# Tuning an antibody Fv against a PqqD family protein

This site on a bacterial PqqD family protein posed a problem of mixed chemistry. Acidic side chains such as aspartate and glutamate lay alongside hydrophobic patches on its strands and helices, so a binder had to cover the greasy surfaces without leaving nearby charges stripped of water and unpaired. Nothing was measured here: all structures and binding effects came from a structure prediction model.

Target sequence: MENKRNPMRKQDLVWREVDGEVVILTSDNKLMHVLNDVGSRIWTLLDGEHDLAAIAAIISTEYGEAEDTIKKDLVEHLEKLRQLNLLEE

Starting Fv: VH: EVQLVESGGGLVQPGGSLRLSCAASGFTYSAFYLHWVRQAPGKGLEWVASIKSYSGTAYYADSVKGRFTISADTSKNTAYLQMNSLRAEDTAVYYCAREPLTRFREAFLYWGQGTLVTVSS VL: DIQMTQSPSSLSASVGDRVTITCRASQSVSDFLAWYQQKPGKAPKLLIYSATSLQSGVPSRFSGSRSGTDFTLTISSLQPEDFATYYCQQYILGPPYTFGQGTKVEIK

A model of the two together, with the target as the first chain:
């Protein structure tokens, strides 16, 4: 992971929060991805205003887990989001 | 090394109550999304209830709404199913289940061994 | 609720046979379809998720496919340890989840 810039979800994606879970839709409104509870919370923080450390601190506080554990999970998750073309470059 | 262990099953009379527990270990987060699935003798699998532990949001099958309450204690990595006003048709093995450790909604990868609830006069 | 109709309800086959089990959803579930194996006295075991993806540790003789709302589980060469009941399950919108009725596979 080369950058220290704030991760951001792609701005042209269609997504909604349904009952606390984020659903990401195709351009023709078909269901493409569904994020679970923790994944949805991370997604809402991918707004360009939080760096990786800030996201990890927020999730650590809200879920009661060690920040280093959250950072490892977050790095893995962000890699998946990039592979799925869901993050801004 | 992920494990789910159910307990609290037993014999109970119609109209009675029983509380099931599902204890989890080996998960990265103490917060969890946990499901109860039951199987009547000789029958198929039926989803019963689900809970998001950190928000307390709960979901119920129509067959159990108003009688069953799912709850969670994240400090103990444990979920509970309080079953009230039990009926003969509630007789089943009750499994708890969880999704994989990814951040996407997935199928139920982790299952407990099940606990038998028998509702009989 | 989304109905999952599974067929056949039971079948008998010999070791080495190709076995096919089908599951039809009453409406679109996209790729949010799982297959489970359950042996007597045991909890279900996840075989296939996302309609076609093989779960880690599951033998490659198991495969899943999708055509619209029709889903298929295939065992390419049946083994003695494959005696079990198989269930499909949709999980497209979270709860409520629904399972097919099950298919009992008996080894001759």
């Amino acid at each position: 992971m080369e950058n220290k810039r704030n991760p951001m979800r792609k701005q042209d994606l269609v997504w909604r929060e349904v009952d606390g879970e984020v659903v990401i839709l195709t351009s023709d409104n078909k269901l493409m991805h569904v994020l679970n509870d923790v994944g949805s919370r991370i997604w809402t923080l991918l707004d360009g205003e939080h760096d990786l450390a800030a996201i990890a601190a927020i999730i650590s506080t809200e879920y009661g887990e060690a920040e280093d554990t959250i950072k490892k999970d977050l790095v893995e998750h962000l890699e998946k989001l990039r592979q799925l073309n869901l993050l801004e470059e | 090394e992920v494990q789910l262990v159910e307990s609290g099953g037993g014999l109970v009379q119609p109209g009675g109550s029983l509380r099931l527990s599902c204890a989890a270990s080996g998960f990265t987060y103490s917060a969890f999304y946990l499901h109860w699935v039951r199987q009547a003798p000789g029958k198929g699998l039926e989803w019963v209830a689900s809970i998001k532990s950190y928000s307390g949001t709960a979901y119920y099958a129509d067959s159990v709404k108003g009688r069953f309450t799912i709850s969670a204690d994240t400090s103990k990595n444990t979920a509970y199913l309080q079953m009230n006003s039990l009926r003969a048709e509630d007789t089943a093995v009750y499994y708890c289940a969880r999704e994989p450790l990814t951040r996407f909604r997935e199928a139920f990868l982790y299952w407990g061994q099940g606990t038998l609830v028998t509702v009989s006069s | 609720d989304i109905q999952m109709t599974q067929s056949p309800s039971s079948l008998s086959a010999s070791v080495g046979d190709r076995v096919t089990i089908t599951c039809r959803a009453s409406q679109s579930v996209s790729d949010f379809l799982a297959w489970y194996q359950q042996k007597p006295g045991k909890a279900p075991k996840l075989l296939i998720y996302s309609a076609t993806s093989l779960q880690s540790g599951v033998p490659s003789r198991f495969s899943g496919s999708r055509s619209g709302t029709d889903f298929t589980l295939t065992i390419s060469s049946l083994q003695p340890e494959d005696f079990a009941t198989y269930y499909c399950q949709q999980y497209i919108l979270g709860p409520p989840y629904t399972f097919g009725q099950g298919t009992k596979v008996e080894i001759k």

Binder residues are marked HC (heavy chain) or LC (light chain), and unmarked residues belong to the target. Numbering is sequential along each chain. Each step was compared with the reference, meaning the best design up to that point.

## Step 1: HC R105I

The sequence containing HC R105I was predicted to bind more loosely. In CDR-H3, HC R105 had formed a salt bridge with E21 and a main-chain hydrogen bond with strand residue V34. Isoleucine cannot pair with a carboxylate, which was a plausible cause, although the variant gave no reliable structure to inspect. The starting design remained the reference.

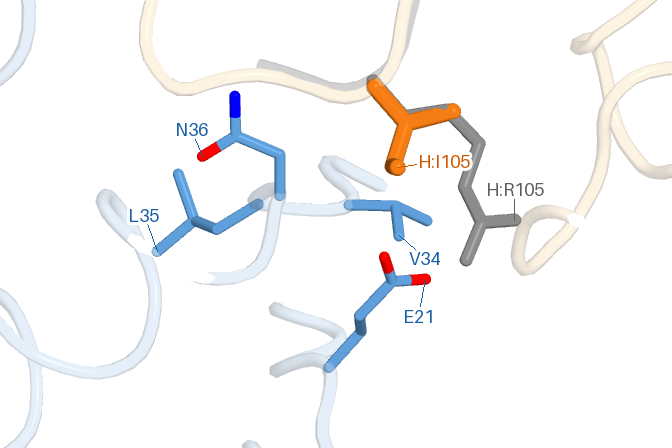
HC R105I near E21, V34 and N36, with the old side chain gray, the new one orange and target residues blue. These views use one predicted model apiece and draw its polar contacts as dashes; a bond that most other predictions lack is treated as absent in the text.

## Step 2: HC A31S, HC R103G and LC S30Y

Binding-wise, this triple variant was computed to be improved, and it became the reference. In CDR-H1, HC A31 had only grazed E65, whereas serine hydrogen-bonded to the Y63 backbone and, through its own backbone, to E65. LC Y30 extended CDR-L1 over K30 and L31, which the serine had hardly reached.

HC R103G gave up a salt bridge with D73 and packing against V38, G39 and H77, but kept its main-chain bond to N36. Neighbouring HC P100, HC L101 and HC T102 gained contacts with N36 or V38, so glycine may have let the loop settle closer. No replacement could be credited individually.

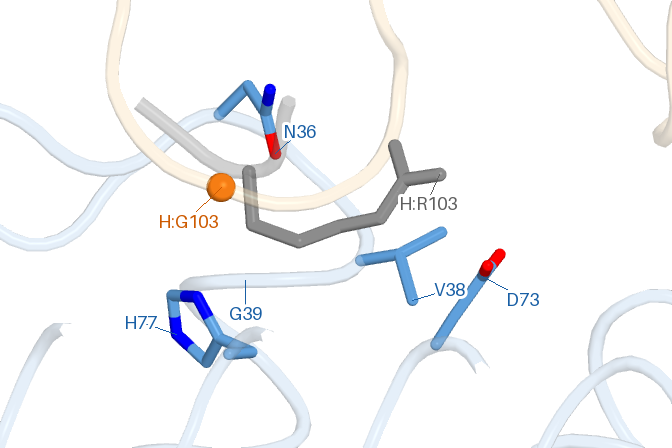
HC R103G with N36, V38, G39, D73 and H77.

## Step 3: HC S31W and HC R105W

In the model, HC S31W with HC R105W seemed to hurt badly, and the pair was dropped. Tryptophans replaced both the small serine bonded to the Y63 backbone and the arginine paired with E21. Crowding and lost charge pairing were reasonable suspects, but no dependable binding mode emerged.

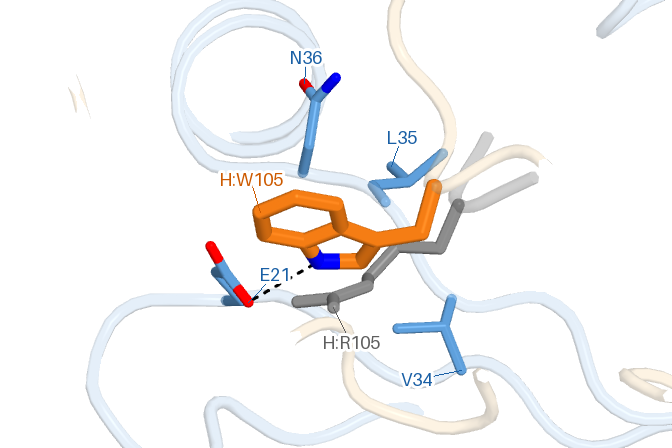
HC R105W beside E21, V34, L35 and N36.

## Step 4: LC Y30L

The LC Y30L variant was expected to keep roughly the affinity of the reference. Leucine lost the tyrosine's contact with K30 but still rested on L31, suggesting that hydrophobic cover was enough here in this background. Tyrosine stayed.

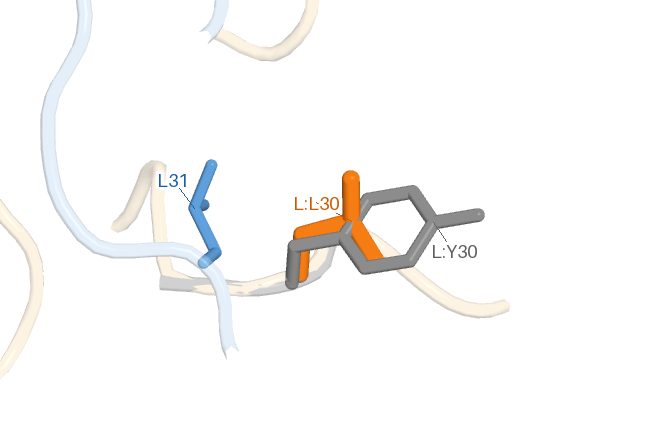
LC Y30L next to L31, with the old binder superimposed on the new pose.

## Step 5: HC K52R and LC P95S

Following HC K52R and LC P95S, the binder was predicted to bind much more tightly, and both were carried forward. In CDR-H2, the lysine had paired with D37. Arginine instead bridged to D19 and E21 and bonded to the D19 backbone, as suits a broad guanidinium group that donates hydrogen bonds in several directions. HC Y33 also engaged E21, N36 and D37, while HC Y54 let go of D37.

Position LC 95, in CDR-L3, made no lasting contact with either residue. The contacts therefore pointed to the arginine, but an effect of serine on loop shape could not be excluded.

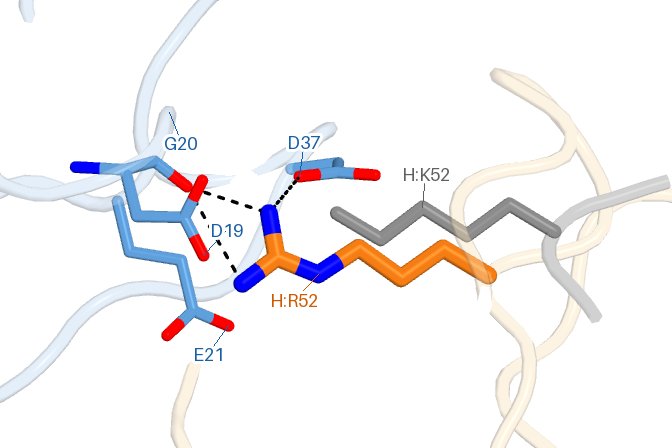
HC K52R among D19, G20, E21 and D37.

## Step 6: HC Y33V, HC T102V and HC F104G

With HC Y33V, HC T102V and HC F104G made, the binder was expected to bind far worse, and the set was discarded. HC Y33 had bonded to E21 and D37, HC T102 had made a backbone bond to N36, and HC F104 had covered L35, H77, K80, L81 and L84. Removing both rings probably cost polar and hydrophobic anchoring together, though the model could not place this variant with confidence.

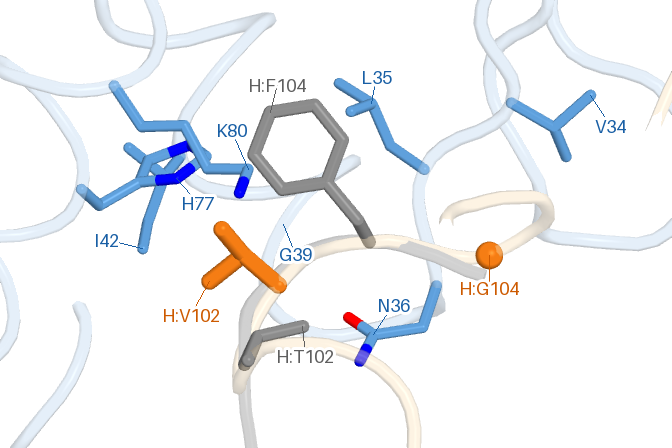
HC F104G and HC T102V near L35, N36, H77 and K80.

## Step 7: HC S55L

The sequence containing HC S55L was modelled as binding more tightly and became the reference. The CDR-H2 serine had made no consistent contact, whereas leucine lay against D37. Leucine cannot pair with that charge, so any benefit presumably came from added surface contact or adjustments nearby. HC Y33 and HC R105 gained packing against E21, while HC R52 lost its salt bridge to it.

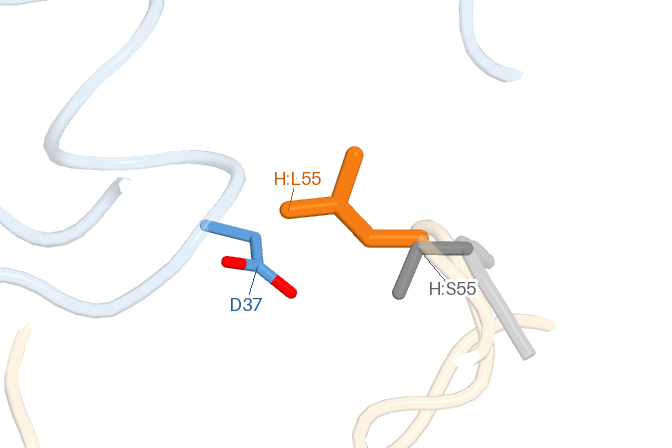
HC S55L beside D37.

## Step 8: HC Y33I, HC G103F and LC Y30D

For predicted binding, this combination was severely impaired, and it was not kept. HC I33 touched only N36, losing the tyrosine's bonds to E21 and D37. LC D30 bonded to the M32 backbone but abandoned the packing across L25, K30, L31 and M32. HC F103 added contacts from V38 to H77, yet HC R52 lost its bridges to D19 and D37 while regaining E21. New helix contacts apparently could not offset these losses.

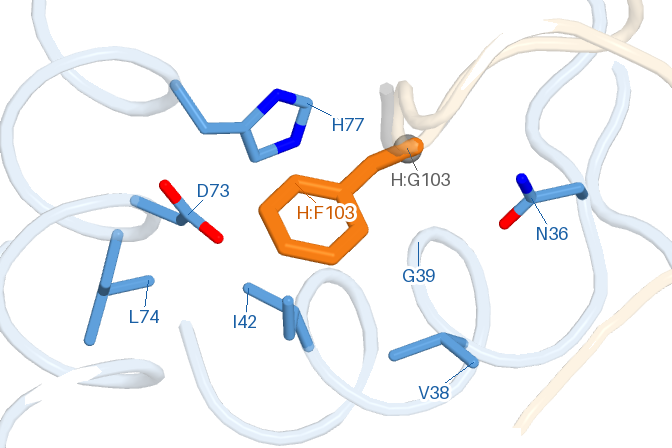
HC G103F with N36, V38, G39, I42, D73 and H77.

## Step 9: HC Y54S and LC F32N

The HC Y54S and LC F32N changes seemed to hurt computed binding, so the reference stood. HC Y54 had leaned on Y63, and LC F32 on M32 and V34. Their smaller replacements hydrogen-bonded to D37 and the M32 backbone respectively, while HC S30 lost its bonds to E65. Exposed hydrogen bonds compete with water and may have been poor compensation for aromatic packing.

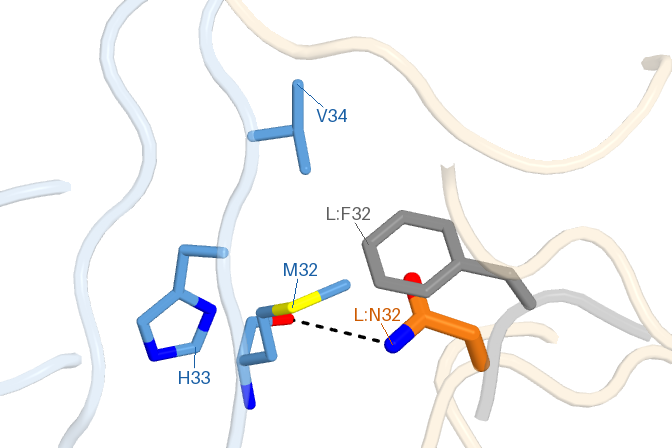
LC F32N against M32, H33 and V34.

## Step 10: HC Y33F and HC R52I

The variant with HC Y33F and HC R52I was predicted to lose much of its affinity and was set aside. It lacked the hydroxyl that had bonded to E21 and D37 and the positive charge that had paired with D19 and D37. No trustworthy complex was obtained, but facing these acids with hydrocarbon alone was a likely cause.

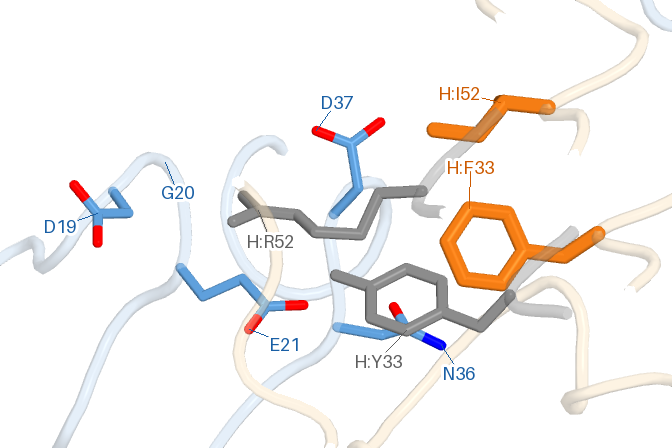
HC Y33F and HC R52I near D19, E21, N36 and D37.

## Step 11: HC G103Q and HC R105K

Following HC G103Q and HC R105K, modelled binding was far less tight, and neither was adopted. Glutamine kept the main-chain bond to N36 and added contacts with V38, G39 and H77. Lysine held on to V34 but lost the E21 salt bridge despite its charge. Arginine's reach and shape may have mattered, although the added bulk at HC 103 could also have contributed.

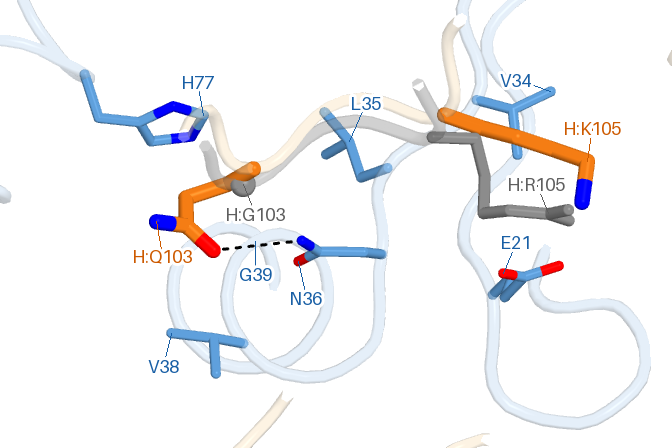
HC G103Q and HC R105K with E21, V34, N36, V38 and H77.

## Step 12: HC Y54D, HC G103V and LC Y30R

With these replacements, the model had the binder binding much worse, and the reference stayed. Charged residues replaced the tyrosines resting on Y63 and on the patch around L31, while branched valine replaced the glycine bonded to N36. Each was a conceivable mismatch, but the predicted arrangement was too uncertain to tell them apart.

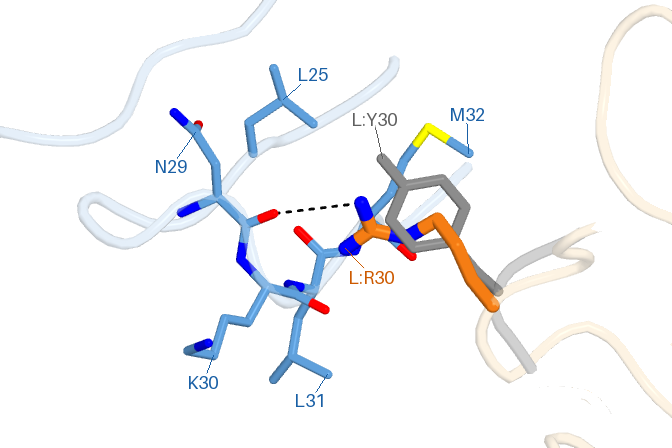
LC Y30R near L25, N29, K30, L31 and M32.

## Step 13: HC Y33H, HC Y59M and LC L93F

The sequence containing these replacements was computed to bind more loosely and was passed over. LC F93 widened the leucine's contact with V34 to include V18, V23 and M32. However, HC H33 only brushed E21, HC M59 lost the tyrosine's bond to D19, and HC R52 lost its bridges to D19 and D37. The damaged polar network probably outweighed the extra packing.

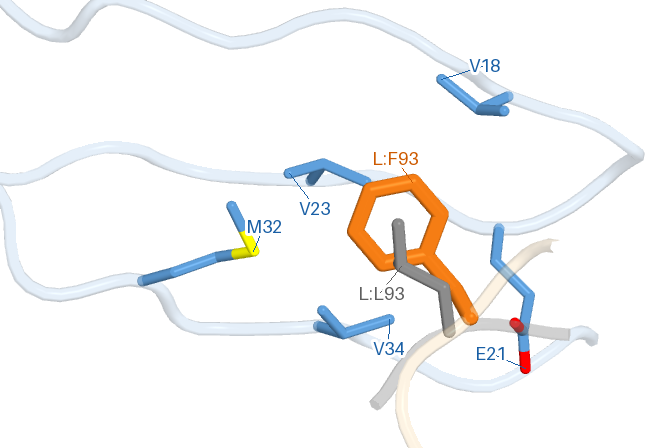
LC L93F with V18, V23, M32 and V34.

## Step 14: HC R105N

Binding-wise, HC R105N was predicted to be heavily impaired, so arginine stayed. Short, neutral asparagine retained the main-chain bond and packing with V34 but lost E21 and N36. HC R52 picked up a bridge to E21 and lost the one to D19. As with isoleucine and lysine, the result suggested that this position needed a side chain able to pair with E21.

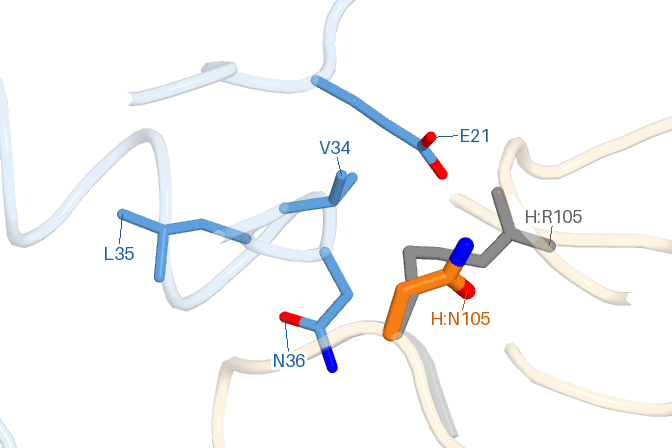
HC R105N beside E21, V34, L35 and N36.

## Step 15: HC Y29N, HC Y54I and HC G103H

These changes seemed to hurt predicted binding greatly and were not retained. In CDR-H1, HC Y29 had lain across E65, T69, I70 and D73 and hydrogen-bonded to D73, which asparagine scarcely reached. HC I54 still contacted Y63 and added E65. HC H103 bonded to D73, but HC Y33 lost part of its hold on D37. Lost helix coverage and crowding at HC 103 were both possible explanations.

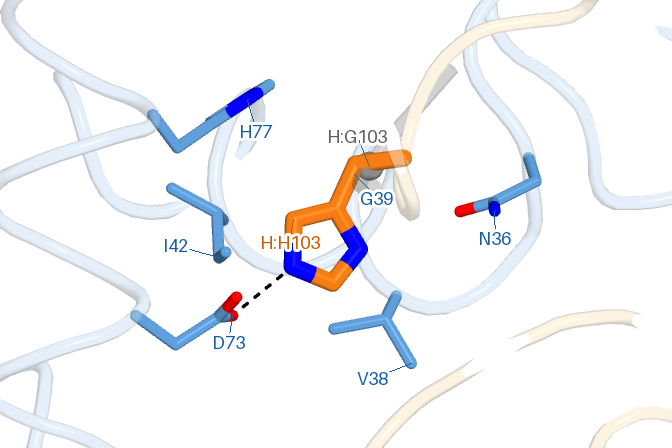
HC G103H with N36, V38, G39, D73 and H77.

## Step 16: HC G103R, HC R105E and LC F32E

This variant was expected to lose affinity sharply and was rejected. It restored the long arginine at HC 103, reversed the charge facing E21, and put a carboxylate where LC F32 had covered M32 and V34. Repulsion from E21 was an obvious suspect, though no credible docked structure was available to support it.

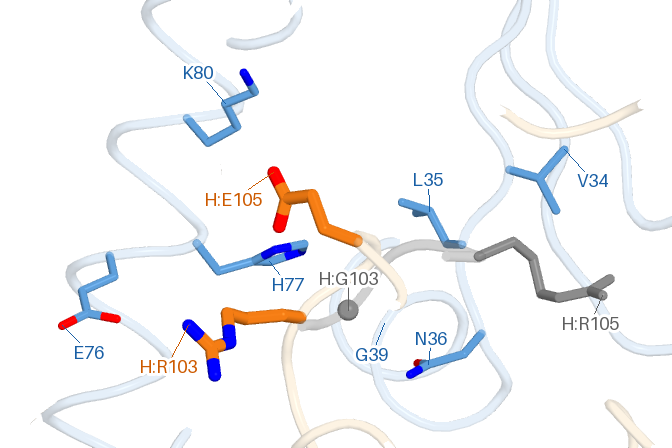
HC G103R and HC R105E near V34, N36, G39 and H77.

## Step 17: HC S30T, HC L55G and LC F32N

Following these replacements, the binder was modelled as binding about as tightly as the reference, which was retained. HC T30 kept only the backbone bond to E65, HC G55 lost contact with D37, and LC N32 again traded packing for a bond to the M32 backbone. New salt bridges from HC R52 to E21 and HC E106 to K80 may have compensated. Leucine at HC 55 thus appeared dispensable in this combination, and the tolerance of LC F32N cast suspicion on HC Y54S in step 9.

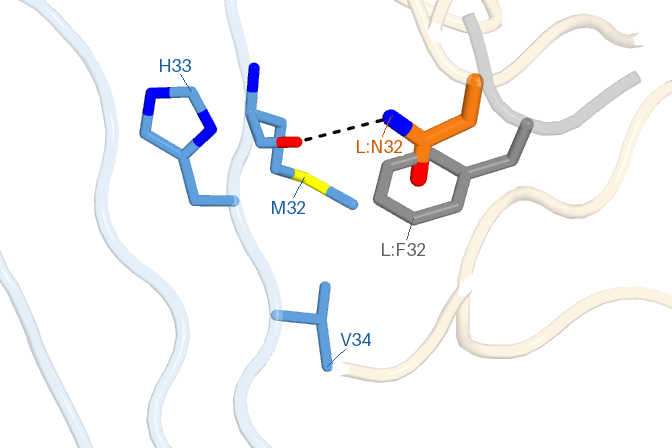
LC F32N alongside M32, H33 and V34.

## Step 18: HC Y29N, HC S31F and HC F104L

With this set made, the binder was predicted to bind far worse, leaving the reference unchanged. HC N29 again hardly reached D73, and HC L104 kept L35, K80 and L84 but lost H77 and L81. HC F31 lay against V38, I42, D73 and H77, away from the serine's partner Y63, and HC S30 lost its bonds to E65. Shrinking two aromatics while enlarging a small residue probably upset the fit along the helices.

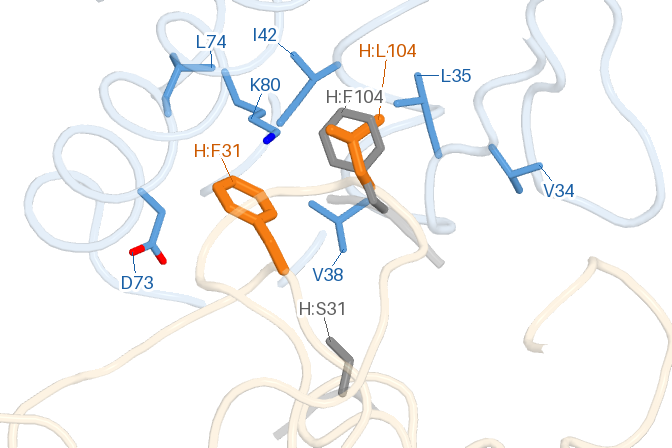
HC F104L and HC S31F with L35, V38, I42, D73 and K80.

## The best design

The best design came from step 7 and carried HC A31S, HC K52R, HC S55L, HC R103G, LC S30Y and LC P95S. It was predicted to bind far better than the starting Fv, with a confidently modelled interface.

Final sequence: VH: EVQLVESGGGLVQPGGSLRLSCAASGFTYSSFYLHWVRQAPGKGLEWVASIRSYLGTAYYADSVKGRFTISADTSKNTAYLQMNSLRAEDTAVYYCAREPLTGFREAFLYWGQGTLVTVSS VL: DIQMTQSPSSLSASVGDRVTITCRASQSVYDFLAWYQQKPGKAPKLLIYSATSLQSGVPSRFSGSRSGTDFTLTISSLQPEDFATYYCQQYILGSPYTFGQGTKVEIK

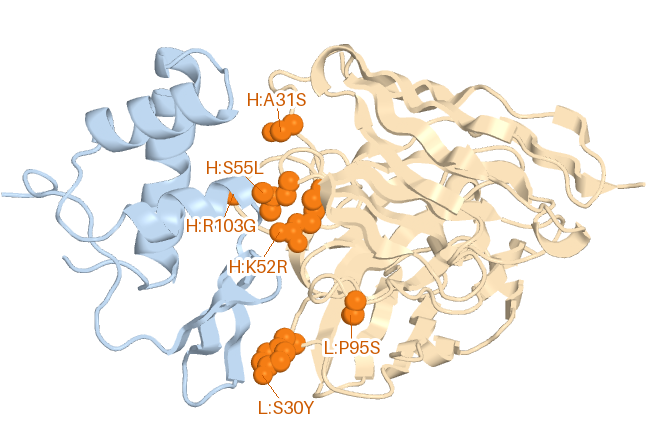
The whole final complex, with the target pale blue, the binder pale orange and side chains that differ from the start as orange spheres.

## What this target wanted from a binder

Above all, the predictions favored long cationic side chains and hydroxyl donors facing D19, E21 and D37. Arginine at HC 105 had the clearest support, since single replacements there weakened predicted binding. HC R52 and HC Y33 completed that network, although their evidence came from combined replacements.

Around it, the model favored aromatics at HC 104 for the L35, H77 and L81 patch and at HC 29 for the helix bearing I70 and D73, with a sizeable hydrophobic residue at LC 30 over L31. Leucine at HC 55 improved on serine, while LC 32 appeared more forgiving. Glycine at HC 103 and serine at HC 31 were preferred, though neither was tested alone, and the main-chain bonds from CDR-H3 to V34 and N36 persisted in the best design.

The predictions argued against stripping donors from the acidic cluster, shrinking the aromatic anchors, or adding bulk at HC 31 and HC 103, even where the larger side chain made more contacts.